# Redesigning a minibinder against a bacterial nicotinamidase-related amidase

What is the target? It is a nicotinamidase-related amidase from Bacteria, possibly one domain of the full protein.

Target sequence: MKHHPSLLQRDQAALLIIDVQERLVTAMANRAGVEQAIGLLQQGLNLLQVPTLLTEQYPKGLGPTLASIRQAAGGADCIEKTTFSCCGEQSFWPALEALQRRQIIVTGMETHVCVLQTVLDLLQAGYQVHVPISATCSRSDANRDNALRRMEQAGAILTNVESVLFELLRAAGSAEFKAISKLIV

What is the starting design? It is a 65-residue minibinder.

Starting sequence: RKTVRELLDEAFEQFEAQKDKGTVTVEILGQEFTFKVDPDDPADPGEVFLELMAAVHQVAAEAAQ

Predicted structure:
């Protein structure tokens, strides 16, 4: 049986965490919620061996990625950039291509700046993009909500943490399912 | 001719030298920008730096016209 191509597949999925940095999060409207959502994604996706890529916007000024997120990412590459879209940074493409994944789960901040522009560029480059909406934030909720509508109009799949993890699991009963169910419940 | 990264490095250096003074003035390609910094507000450095970054990008875009 062929599944709908929009369902996440373990061998096609990768997690992109955009600019979740110490000095940027202090300005966000919902830092705690985004941190929790990304943390759940990291724990679940690590169990499913889905790879991660990180980016940082000018870390001299905005500081490094939050320690908990950086630590949960293990040996994942972190691409420093000064462009808003990750795709404008030349070192980003080789790092993304090296993962050999065509379904990108995009998270981070700000929803209406770096996330929005990256999502649009990834779609233009032919990637399938999933955006768990609780895993994005902006300084303004209105700007976040507007950007999410623009992403959806452009063909991004707006989703949530549970749907991401359950799509990748496909069925109940495995050890992976039990471990992931404990994270969520 | 200067890249956004080079402009950010220069602006960040000026900012860091002044950040404890409560008022920071940064020159980006001949334009001055003034920022008020509250040393007692832990959220303020991030918000002020976002304003600085926006100024750098705006000046860089104007120069590219």
């Amino acid at each position: 049986m062929k599944h709908h191509p929009s369902l996440l597949q373990r061998d096609q999925a990768a997690l992109l965490i955009i600019d979740v940095q110490e000095r940027l999060v202090t300005a966000m409207a919902n830092r705690a919620g985004v941190e929790q959502a990304i943390g759940l994604l990291q724990q679940g996706l690590n169990l499913l061996q889905v790879p991660t890529l990180l980016t940082e916007q000018y870390p001299k000024g905005l500081g490094p990625t939050l320690a908990s997120i950086r630590q949960a990412a293990g040996g994942a590459d972190c691409i420093e950039k000064t462009t808003f879209s990750c795709c404008g940074e030349q070192s980003f493409w080789p790092a993304l291509e090296a993962l050999q994944r065509r379904q990108i789960i995009v998270t981070g901040m700000e929803t209406h700046v770096c996330v929005l522009q990256t999502v649009l560029d990834l779609l233009q480059a032919g990637y399938q993009v999933h955006v768990p909406i609780s895993a994005t934030c902006s300084r303004s909720d209105a700007n976040r909500d507007n950007a999410l509508r623009r992403m959806e109009q452009a063909g991004a799949i707006l989703t949530n943490v549970e749907s991401v993890l359950f799509e990748l699991l496909r069925a109940a009963g495995s050890a992976e399912f039990k471990a992931i169910s404990k994270l969520i419940v | 001719r200067k890249t956004v990264r080079e402009l950010l490095d220069e602006a960040f250096e000026q900012f860091e030298a002044q950040k404890d003074k409560g008022t920071v003035t940064v020159e980006i390609l001949g334009q001055e920008f003034t920022f008020k910094v509250d040393p007692d507000d832990p959220a303020d450095p991030g918000e002020v730096f976002l304003e600085l970054m926006a100024a750098v990008h705006q000046v860089a875009a104007e120069a590219a016209q």

How does it sit? Two binder helices cover the site. On helix 1, L8 and D9 make backbone hydrogen bonds to the target's Y58, D9 also pairs with target K60, and F12 lies against Y58, K60 and G61. On helix 2, F49 meets Y58, G61 and L62, L50 meets L24 and R139, M53 meets Q57 and L62, and H57 hydrogen-bonds to the backbone of T82.

How sure is any of this? The structures and outcomes here are computed by a structural model, plausible but never measured. Each variant below is compared with the best design so far, which at first is the starting design.

## E to D at position 51

What happens when helix 2 keeps its negative charge at position 51 but on a shorter side chain?

Result: predicted affinity is about unchanged, so the best design so far stays as it is. E51 has no steady target contact, while D51 forms a salt bridge with target R139. G46 also gains a backbone hydrogen bond to T26, but F49 loses its contact with G61. Perhaps the gains and the loss offset each other.

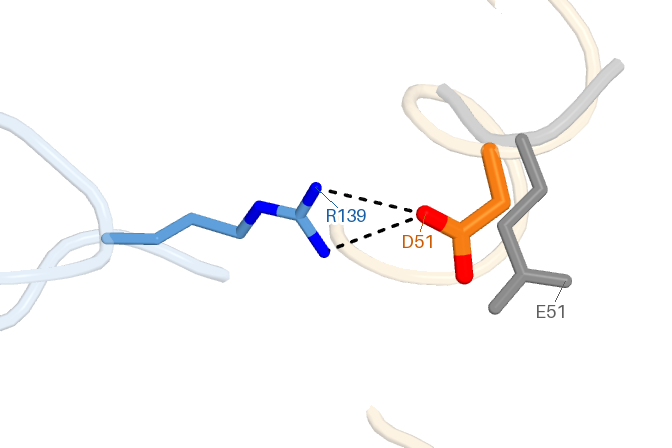
E to D at position 51, with the old side chain gray, the new one orange and target residue R139 blue. The close-ups each come from a single predicted structure, whose polar contacts are dashed; the description keeps to bonds found in a majority of the models.

## G to V at position 46

What does a branched, greasy side chain do near the start of helix 2, where glycine has none?

Result: the variant outperforms in silico and becomes the best design so far. G46 makes only slight contact with target R23 and T26; V46 makes similarly light contact with L24, L62 and R139. A plausible reason is that valine offers a nonpolar surface to the two leucines.

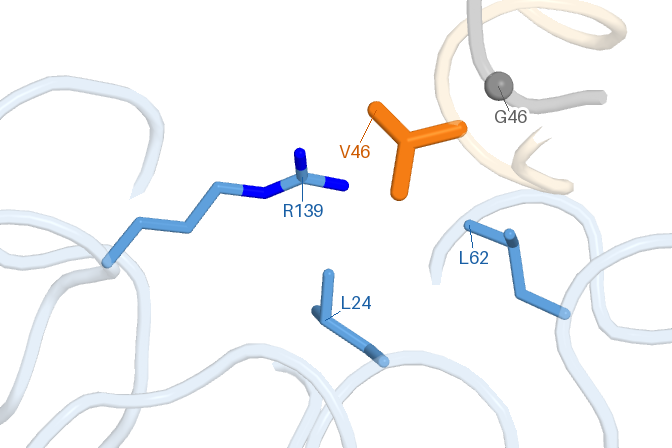
G to V at position 46, near target residues L24, L62 and R139.

## V to L at position 4, with D to S at position 9

How does helix 1 respond to a larger greasy residue at position 4 and the loss of a charge at position 9?

Result: the pair is strongly disfavored by the calculation, and the best design so far is kept. V4 grazes T82 and D9 hydrogen-bonds to Y58, but the model no longer places the new variant reliably, so its contacts cannot be read. Losing the negative charge near K60 may contribute, though the two replacements are not separated.

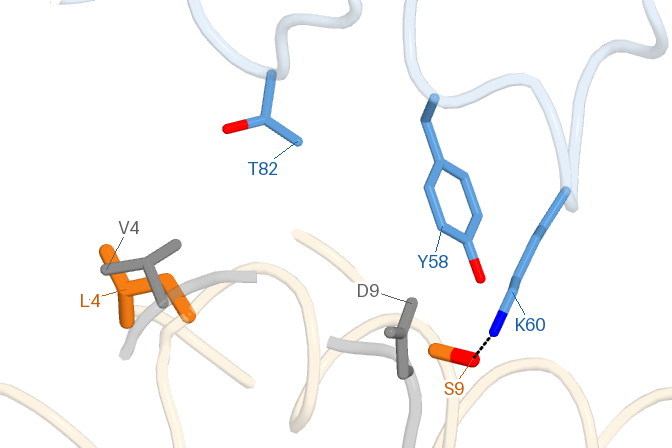
V to L at position 4 and D to S at position 9, near target residues Y58, K60 and T82.

## D to I at position 44

Can a greasy side chain stand in for an acidic one at position 44 of helix 2?

Result: predicted affinity is lower, and the replacement is not carried forward. D44 forms a salt bridge with target R139. I44 cannot, although its backbone hydrogen-bonds to R23 and V46 now rests against L24. The likely cost is the lost charge pairing.

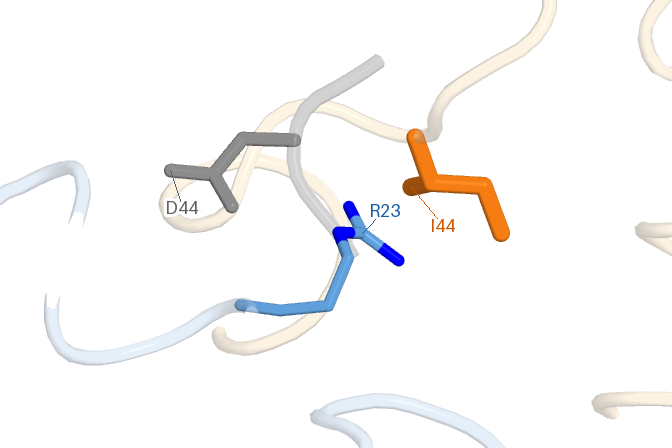
D to I at position 44, near target residue R23.

## F to Y at position 49

What if the central aromatic ring of helix 2 gains a hydroxyl group?

Result: the variant underperforms in silico, and F49 stays. Y49 still lies against Q57 and Y58, touches L62 and adds a hydrogen bond to Q57. These contacts look no poorer than before, so they do not explain the drop.

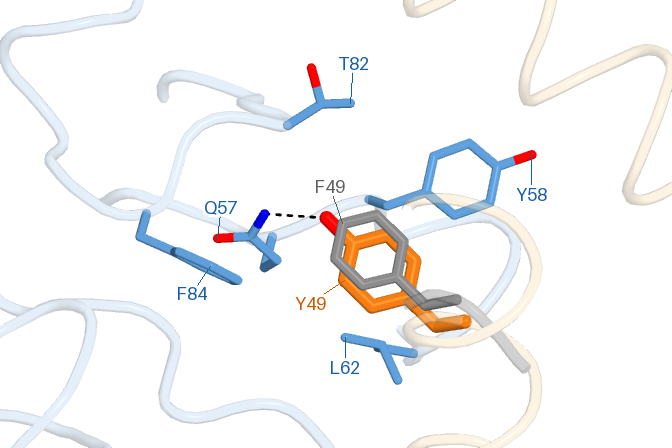
F to Y at position 49, near target residues Q57, Y58, L62, T82 and F84.

## F to Y at position 12, with D to M at position 44

Does a hydroxyl on the helix 1 aromatic, combined with an uncharged side chain at position 44, change the balance?

Result: the calculation barely separates this variant from the best design so far, which stays in place. Y12 keeps Y58 and G61 but loses K60, and M44 gives up the salt bridge with R139. Elsewhere, P42 gains contact and a backbone hydrogen bond at T26, and V46 reaches L24. Those gains may compensate, but the separate effects are unknown.

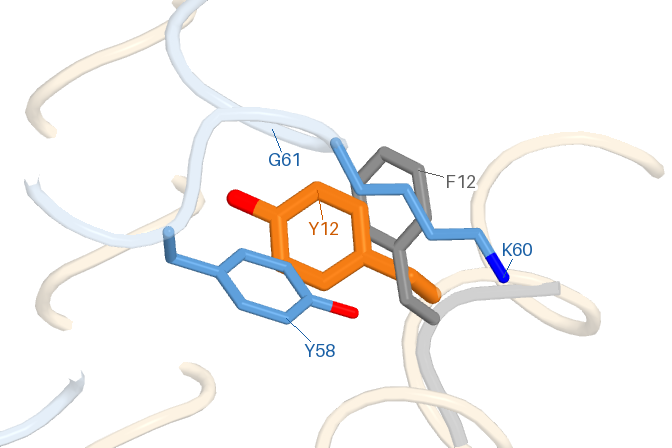
The F to Y replacement at position 12, near target residues Y58, K60 and G61.

## A to G at position 43, with E to D at position 51

What follows when position 43 loses its small side chain and position 51 takes the shorter acid again, now alongside V46?

Result: this pair is favored by the calculation and becomes the best design so far. G43 lightly touches T26, and D51 forms a salt bridge with R139, where E51 has no steady contact. Opposite charges plausibly help, but E to D alone is about neutral in the starting design, so the credit remains shared.

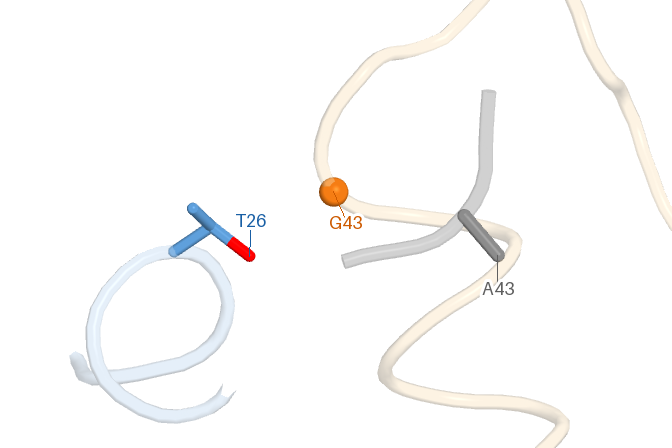
The A to G replacement at position 43, near target residue T26.

## F to L at position 49, with L to R at position 50

Can helix 2 trade its aromatic for leucine and its neighboring leucine for a positive charge?

Result: predicted affinity is much lower, and neither replacement is kept. L49 holds Y58 and L62 but loses G61. R50 pairs with target E110, yet sits near the like-charged R139 and gives up L50's contacts with L24 and L62. The whole pose shifts, and D51 loses its salt bridge. Charge repulsion may be part of this, but the two replacements cannot be told apart.

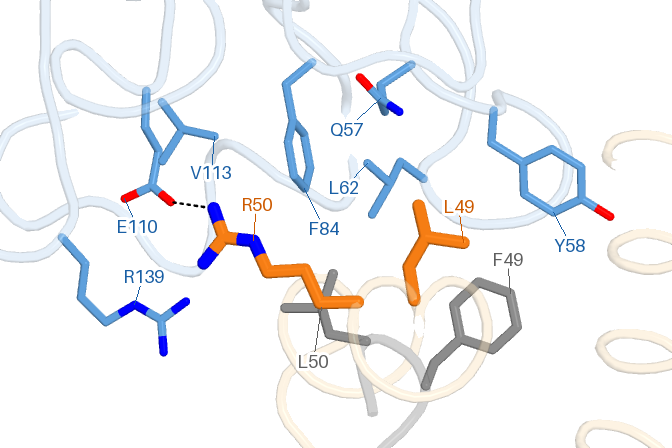
F to L at position 49 and L to R at position 50, near target residues including Y58, L62, E110 and R139.

## E to T at position 27, with F to R at position 49

What does a positive charge do at position 49, alongside a change in the binder's strand at position 27?

Result: the calculation rejects the pair by a wide margin, and the best design so far stands. E27 has no steady target contact, whereas F49 rests on Y58, G61 and L62. The new variant has no dependable predicted pose. Arginine is probably a poor substitute for a ring in this greasy spot, though the pairing leaves some doubt.

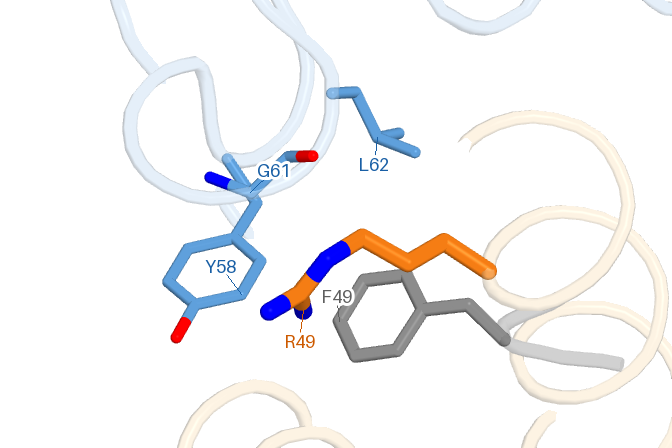
The F to R replacement at position 49, near target residues Y58, G61 and L62.

## P to E at position 42

How does the loop before helix 2 take a charged residue in place of proline?

Result: predicted affinity hardly moves, and P42 remains. E42 makes a fuller contact with T26 than P42 does, but T26 carries no charge for it to pair with, which may be why little is gained.

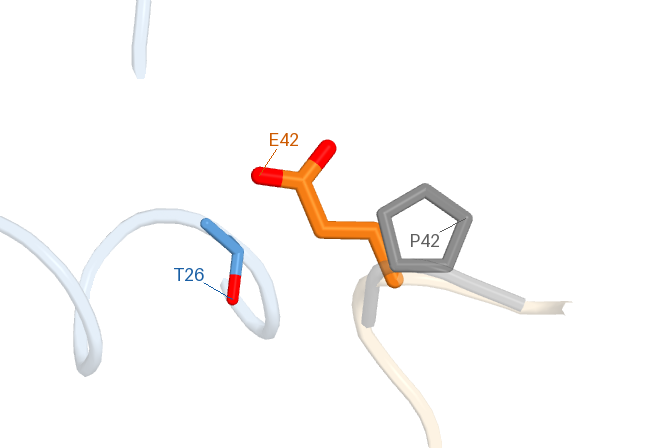
P to E at position 42, near target residue T26.

## F to E at position 49

Can a negative charge at position 49 make use of the target's nearby arginines?

Result: the variant falls far behind in silico and is dropped. E49 does form a salt bridge with R23, and E47 gains one with R139. However, the contacts with Y58, G61 and L62 disappear, as does D51's salt bridge. The new charge pairs apparently do not repay the lost nonpolar contact.

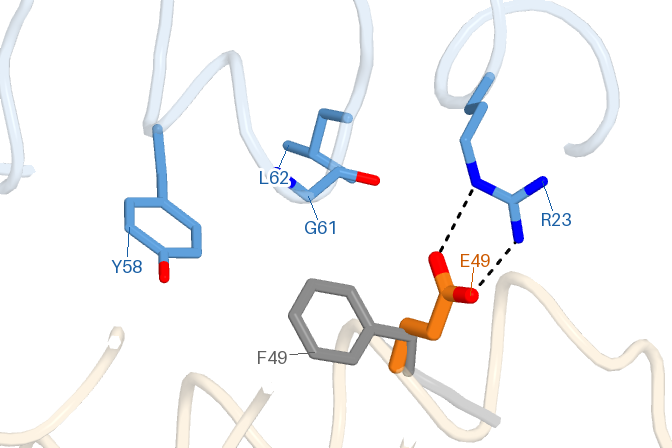
F to E at position 49, near target residues R23, Y58, G61 and L62.

## F to I at position 12

Is greasiness enough at position 12 of helix 1, without the ring?

Result: predicted affinity drops sharply, so F12 is retained. I12 only brushes Y58, K60 and G61, all of which F12 covers firmly. The smaller, non-aromatic side chain probably leaves this patch poorly filled.

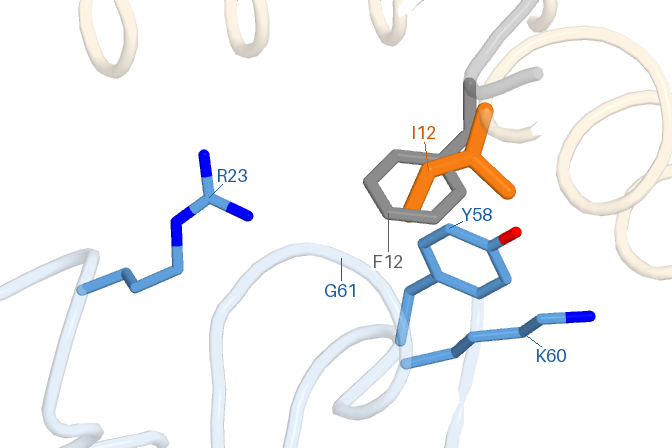
F to I at position 12, near target residues R23, Y58, K60 and G61.

## E to S at position 47

What happens when a long acidic side chain on helix 2 becomes a short polar one?

Result: the variant is favored by the calculation and becomes the best design so far. E47 lies against A27 and R139; S47 instead hydrogen-bonds to R139 through both its backbone and its side chain. Those polar bonds plausibly outweigh the lost packing.

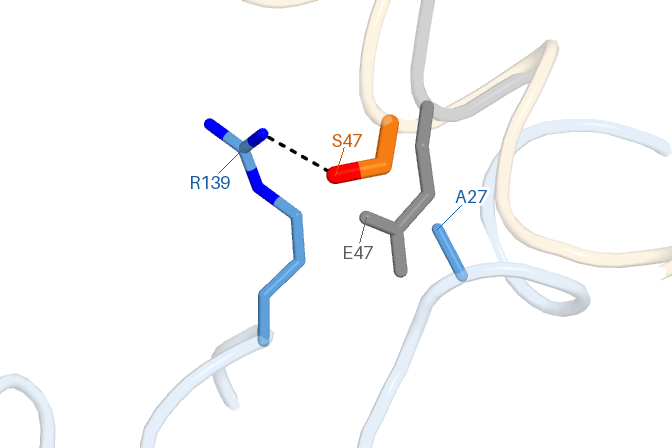
E to S at position 47, near target residues A27 and R139.

## A to Q at position 54

Does a longer polar side chain find a partner from position 54 of helix 2?

Result: the prediction is essentially level, and A54 stays. A54 only grazes F84, and Q54 has no steady target contact, so little is lost or gained.

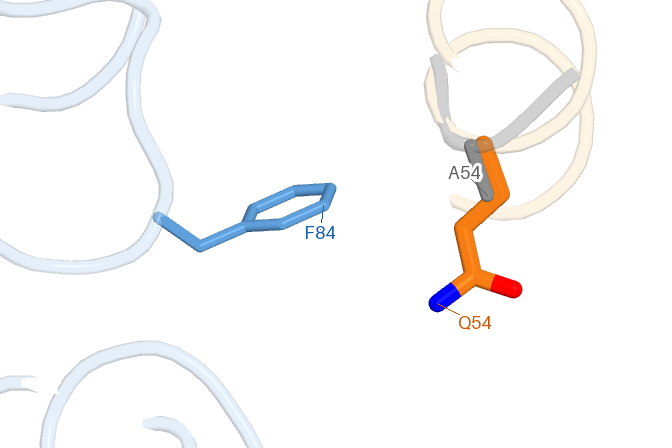
A to Q at position 54, near target residue F84.

## S to K at position 47

How does position 47 take a long, positively charged side chain?

Result: the replacement is heavily disfavored by the calculation, and S47 is kept. K47 loses both hydrogen bonds to R139 and finds no steady contact. The pose shifts, and L8 and D9 lose their backbone hydrogen bonds to Y58. Repulsion between lysine and R139 is a likely cause.

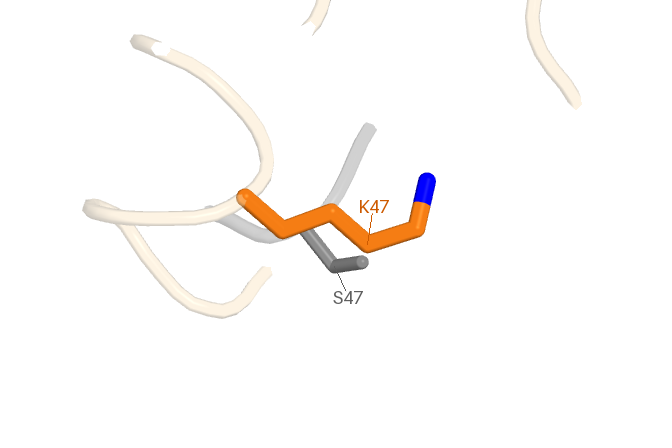
S to K at position 47, with no target residue close enough to be drawn.

## The overall best design

Which design finishes ahead? It is the one carrying V46, G43, D51 and S47, and its predicted affinity is far higher than that of the starting design.

Final sequence: RKTVRELLDEAFEQFEAQKDKGTVTVEILGQEFTFKVDPDDPGDPVSVFLDLMAAVHQVAAEAAQ

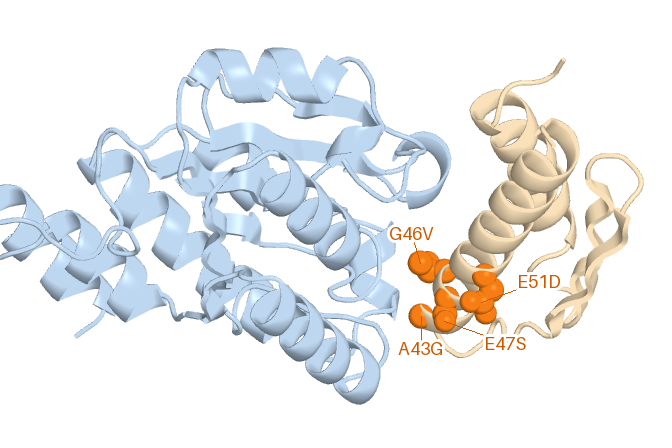
The whole final complex, with the target pale blue, the binder pale orange and the side chains that differ from the start shown as orange spheres.

## What does this target want from a binder?

The predictions favor aromatic side chains at the core. Phenylalanine at position 49 beats every replacement tried, including tyrosine, although leucine and arginine are tested only in pairs. At position 12, isoleucine alone is costly, while tyrosine looks tolerable in a paired variant.

Around target R139, they favor a short polar residue at position 47 and disfavor lysine there. Aspartate at position 51 can pair with R139, but its benefit is seen only together with G43. Aspartate at position 44 beats isoleucine, yet methionine is tolerated in a pair, so that salt bridge may not be essential. Valine suits position 46 better than glycine.

Keeping D9 near K60 and L50 near L24 and L62 looks prudent, though both are tested only in pairs. Positions 42 and 54 matter little in the changes tried. Above all, avoid putting charge in place of F49 or positive charge beside R139.